# Fitting a minibinder to an archaeal ArsR-type protein

The starting design is a 70-residue, three-helix minibinder that rests mainly its second and third helices against the target, an HTH arsR-type domain-containing protein from a Thermoproteota archaeon.

Target sequence: MNVDLLTEIMRGRGQKYRILLLAAEREVSREDVASSFGITVQAAGKELKELREMFLLEERARPNRKVYGLTELGKTVVESVRSAEQRISSEMRDKAMKIAERRLNELEARIRLAHERAEKMRKLGRDCSAVIREIERMKRERDILLRRMGKMGLRR

Starting design: MSESEKKIKKLFKELRRLIDELHEAIQQKDKEKVKEVLSEIADTIIEILDEAVSDEGVDFILEVVEKFMS

Target residues are always marked as such; all others are the binder's. On helix 2, V34, L38 and A42 follow a target helix from V77 to I88, while D43 and D50 form salt bridges with target R87 and K95. Helix 3 covers target M92, A96 and I99.

All structures and binding changes here are computational predictions, not measurements. Each design is built from and compared with the template, the best design so far.

## V34R and L38Y

What's the verdict on V34R with L38Y? Unfavourable, with far weaker predicted binding. In the template, V34 sits against target V77, and L38 against target S80 and V81. The variant cannot be placed reliably, perhaps because these sites lack room for larger, more polar side chains.

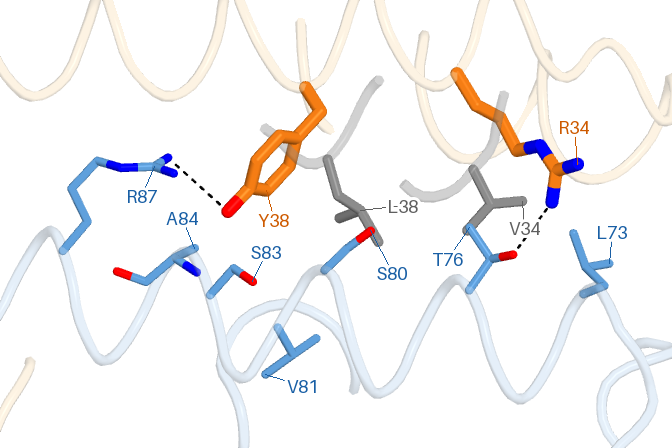
V34R and L38Y near target T76, S80 and V81, with old side chains gray, new ones orange and target residues blue. Only one of the repeated predictions is pictured each time, with dashes for its possible hydrogen bonds; some don't hold up in repeat predictions, and the text doesn't count them.

## K31R, I61F and V65A

Do K31R, I61F and V65A improve recognition of the target? Yes, predicted recognition improves, and this becomes the template. R31 adds a salt bridge to target E72 and a hydrogen bond to target T76. Where I61 met only target A96, F61 also reaches target M92, K95 and I99. A65, like valine, touches target M92. Both sets of new contacts plausibly help, though neither is tested alone.

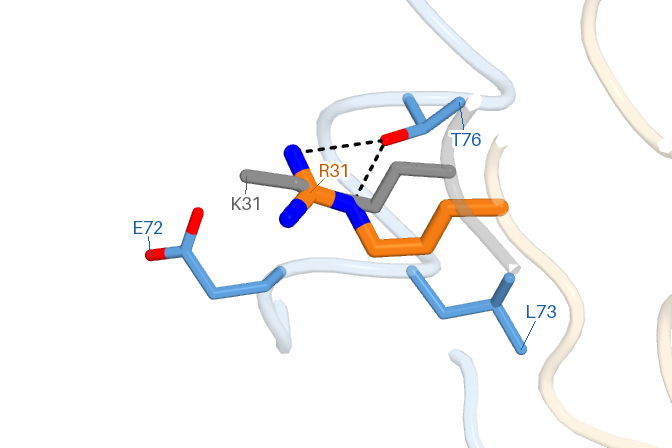
K31R beside target E72, L73 and T76.

## V53N and L62F

Do V53N and L62F compromise recognition? Yes, severely in the prediction, so neither is kept. F62 extends leucine's contact with target I99 to target A100, L145, R148 and M152. N53 still meets target I99, but puts a polar amide against a hydrocarbon side chain. That mismatch may be costly, as may lost hydrogen bonds to target R87 and R11.

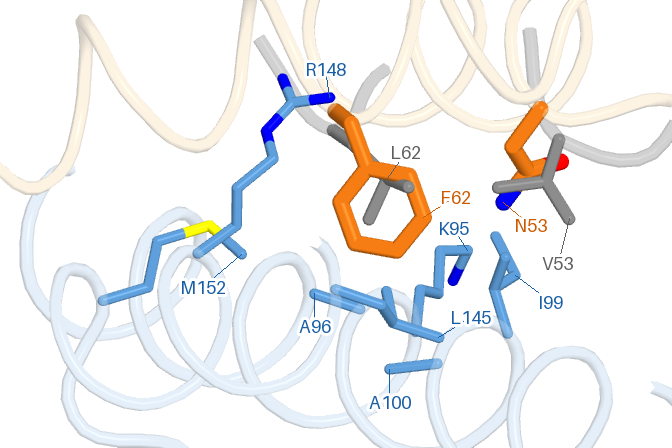
V53N and L62F among target I99, A100, L145 and M152.

## K35R, D43S and K67E

Would dropping the K35R, D43S and K67E design mean missing a better binder? No, drop it; predicted binding declines. R35 stays against target T76, but S43 reduces the salt bridge with target R87 to a hydrogen bond. E67 gives up lysine's pairing with target D4 and its packing against target V3 and T7. The lost charge pairs are a likely cause.

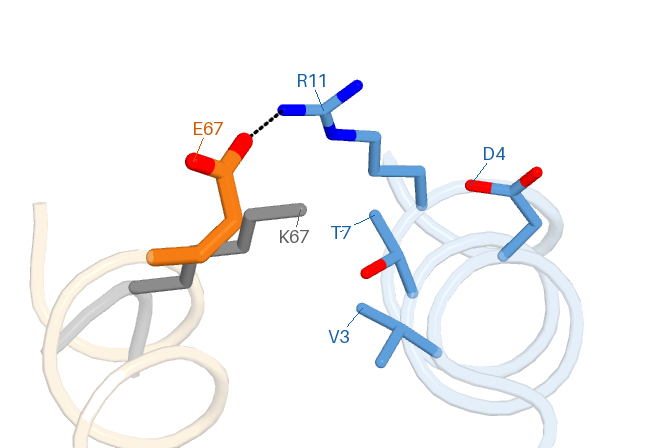
K67E near target V3, D4, T7 and R11.

## L62F and F68I

Is L62F with F68I better, worse or a tie? Better in predicted binding, and both substitutions enter the template. The binder shifts, and F62 trades leucine's contact with target I99 for a largely nonpolar patch of target A96, A100, L145, R148 and M152. I68 retains target M92 but releases target M10, R11 and S89.

The ring probably fills that patch well. Since L62F fares badly alongside V53N, its companion substitution evidently matters too.

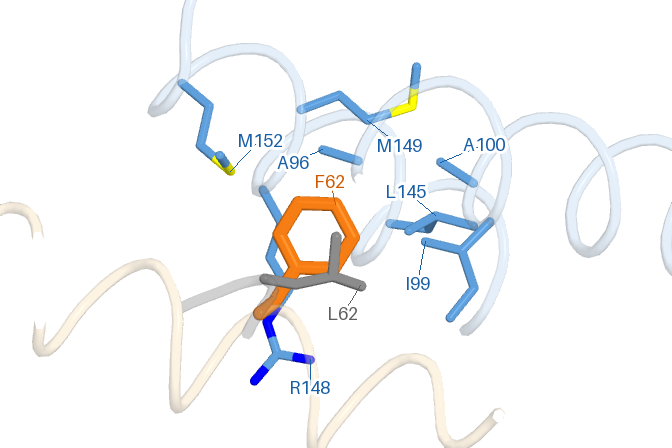
L62F among target A96, A100, L145, R148 and M152.

## K29Q, K67E and M69R

Are K29Q, K67E and M69R together affinity-enhancing, affinity-reducing or neutral? Strongly affinity-reducing, as modelled. Q29 keeps target F55 and L73, and position 67 makes little contact either way. M69, however, lies against target M92 and M152, whereas R69 ends up near the positive target R93 in a shifted pose. Lost packing and repulsion could both contribute.

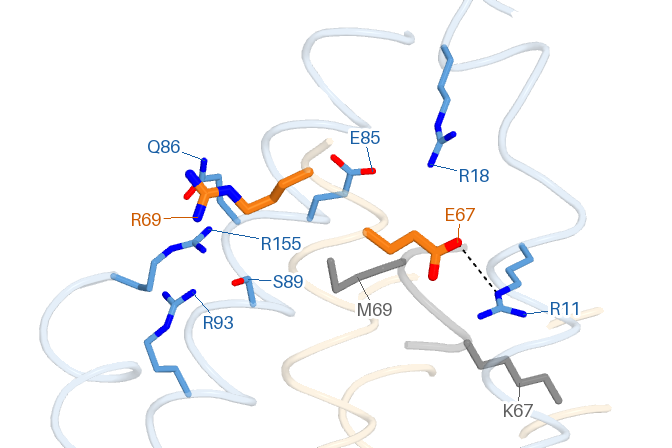
M69R and K67E near target R93 and R11, with the old binder laid onto the new pose.

## F61Y and F62M

What's the verdict on F61Y with F62M? Unfavourable: computed binding is much weaker. Y61 keeps phenylalanine's neighbours and adds target M92. M62 holds target R148 and M152 but loses target A96, A100 and L145. Methionine may fill the patch poorly, and tyrosine's hydroxyl may be costly to bury.

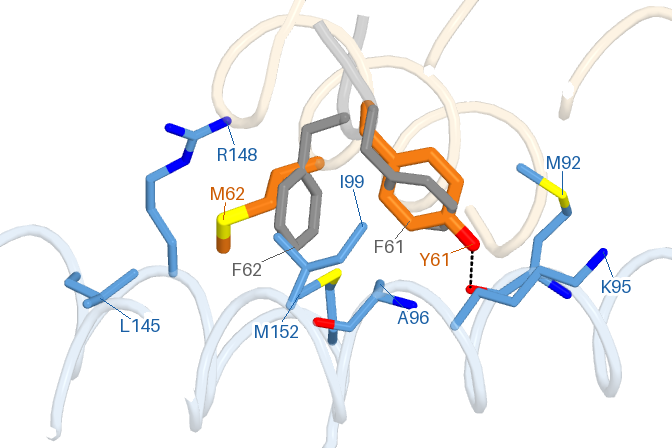
F61Y and F62M beside target M92, A96, R148 and M152.

## R31L, L38I and S39N

Do R31L, L38I and S39N improve recognition? No, predicted recognition is about the same, and the template stays. L31 touches target E72 and L73 without arginine's polar bonds, I38 keeps target S80 and V81, and N39, like serine, only grazes target R87. The salt bridge at position 31 therefore seems dispensable.

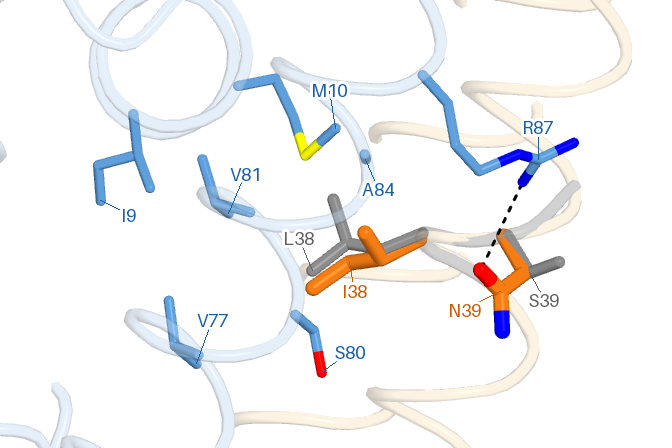
L38I and S39N near target S80, V81 and R87.

## A42L, D43Y and E66A

Do A42L, D43Y and E66A compromise recognition? Yes, predicted recognition falls sharply, and no dependable complex emerges. In the template, A42 nestles against target A84 and I88, D43 pairs with target R87, and E66 merely brushes target R148. Crowding by leucine and removal of the salt bridge are both reasonable suspects.

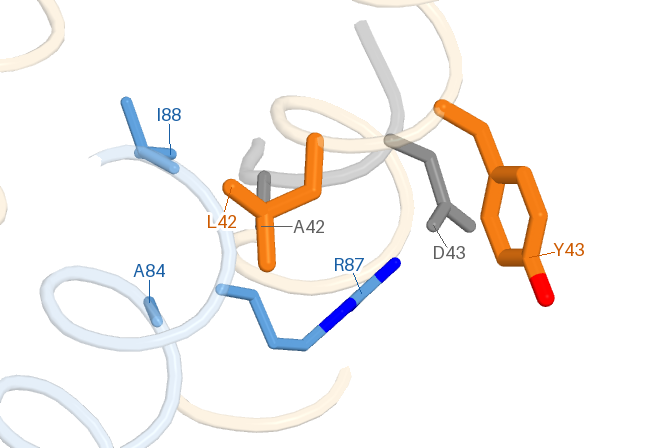
A42L and D43Y near target A84, R87 and I88, with the variant laid onto the template's pose.

## K35R and F62R

Would discarding K35R with F62R mean missing a better binder? No, it is expected to bind far more weakly. Position 35 still meets target T76, but the binder moves and R62 finds no stable partner. Arginine probably suits the patch that phenylalanine vacates poorly, since it is mostly nonpolar and includes the positive target R148.

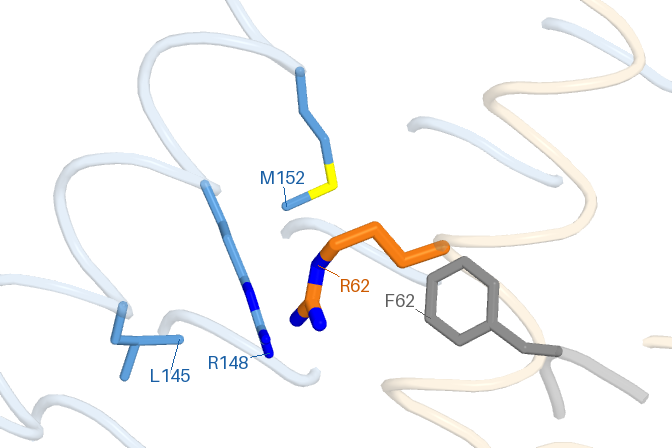
F62R near target L145, R148 and M152, with the old binder laid onto the new pose.

## H23L, D43E and G57W

Which tag fits H23L, D43E and G57W: better, worse or tie? Worse, by a wide predicted margin. Position 23 remains marginal, and E43 preserves the salt bridge to target R87. Loop residue G57 skims target I99, whereas W57 meets target M1. The pose changes and F62 loses target A96, possibly because tryptophan distorts a turn that favours glycine.

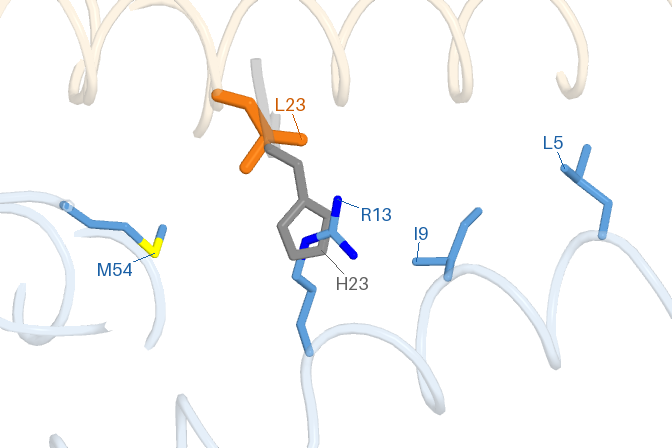
H23L near target I9, R13 and M54.

## S39W and F61Y

Does S39W with F61Y enhance affinity, reduce it or leave it alone? It greatly reduces predicted affinity. W39 turns a glancing contact with target R87 into packing and a backbone hydrogen bond, and Y61 adds target M92. These gains do not explain the result, although the binder shifts and loses contacts elsewhere. Both designs carrying Y61 do badly, casting suspicion on its hydroxyl.

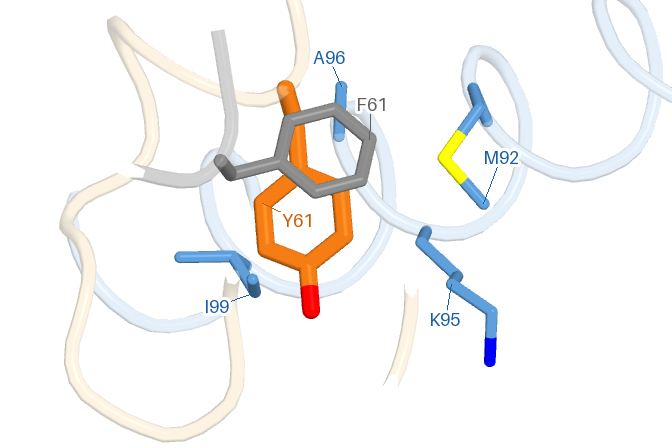
F61Y among target M92, K95, A96 and I99, with the old binder laid onto the new pose.

## L15Y and A65L

What's the verdict on L15Y with A65L? Unfavourable, with much weaker modelled binding. Neither residue at position 15 touches the target consistently. A65 meets target M92 and M152, while L65 keeps only the latter as the pose moves. Extra bulk may disturb the interface or the binder's own helix packing.

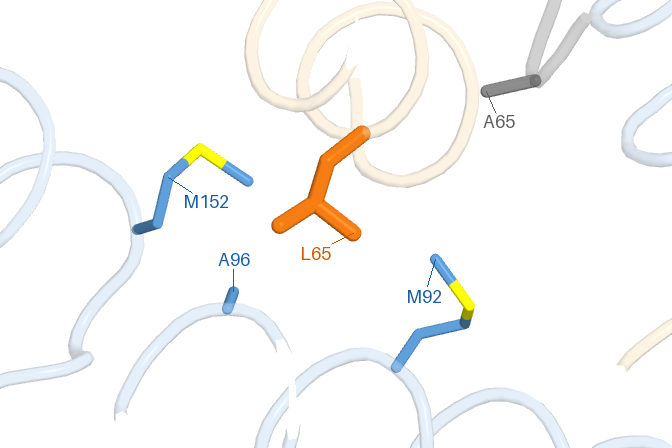
A65L near target M92, A96 and M152, with the old binder laid onto the new pose.

## I41F, E66K and I68T

Do I41F, E66K and I68T improve recognition? No, predicted recognition worsens. In a shifted pose, F41 reaches target L6 and I9, where isoleucine has no lasting contact. Meanwhile K66 loses a faint touch on target R148, and T68 lets go of target M92. The new packing apparently fails to offset the losses.

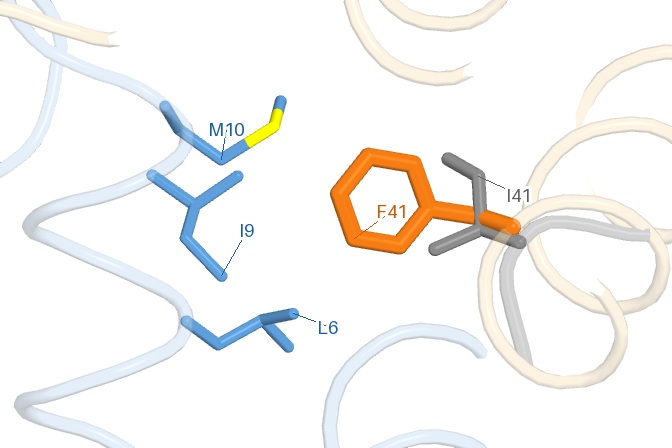
I41F beside target L6, I9 and M10.

## R31K, L38I and F62L

Do R31K, L38I and F62L compromise recognition? Yes, computed recognition suffers. K31 lacks arginine's polar bonds, I38 keeps leucine's contacts, and L62 only skims target R148 and M152. Because the R31L design tolerates both L38I and the loss of those bonds, removing the F62 ring is the likeliest cause.

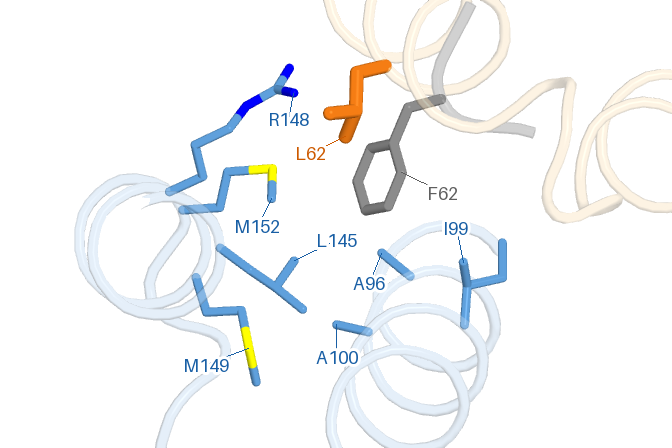
F62L among target A96, A100, L145, R148 and M152.

## Q27M and A42R

Would leaving out Q27M with A42R mean missing a better binder? No, predicted binding drops steeply, with no trustworthy placement on the target. Q27 scarcely reaches target F55, whereas A42 sits directly against target A84 and I88. As with A42L, a larger residue here probably holds the helices apart.

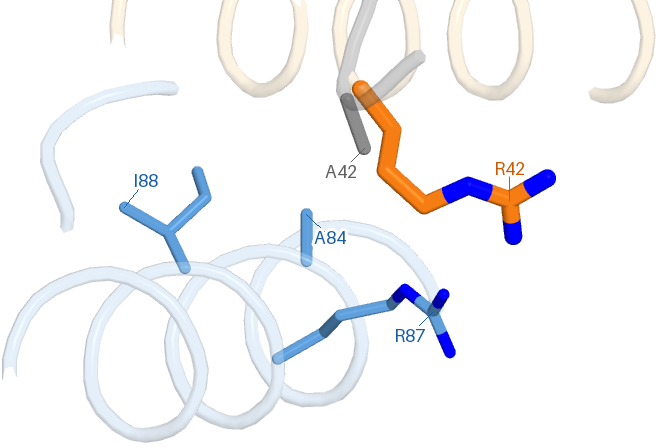
A42R near target A84, R87 and I88.

## The resulting design

The best design carries K31R, I61F, L62F, V65A and F68I. Its interface is confidently modelled, and it is predicted to bind far better than the start.

Final sequence: MSESEKKIKKLFKELRRLIDELHEAIQQKDREKVKEVLSEIADTIIEILDEAVSDEGVDFFFEVAEKIMS

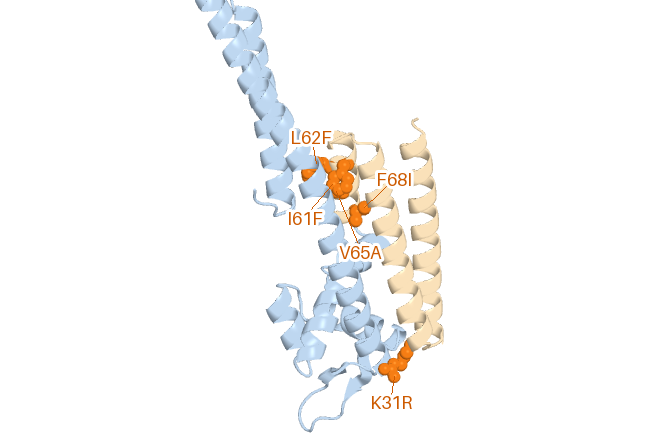
The final complex, with the target pale blue, the binder pale orange and side chains that differ from the start as orange spheres.

## What this target wants

The predictions favour phenylalanines on helix 3: F61 against target K95, A96 and I99, and F62 against target A100, L145, R148 and M152. Nearby, they favour a small residue at 65 and nonpolar ones at 68 and 69, covering target M92. Along helix 2, they favour aliphatic side chains at 34, 38 and 53, alanine at 42, and acidic residues at 43 and 50 facing target R87 and K95. Position 31 appears more forgiving.

Because the substitutions come in groups, the cautions are inferences: avoid bulk at 42, 57 and 65, tyrosine at 61, smaller or charged replacements for F62, and a positive charge at 69 near target R93.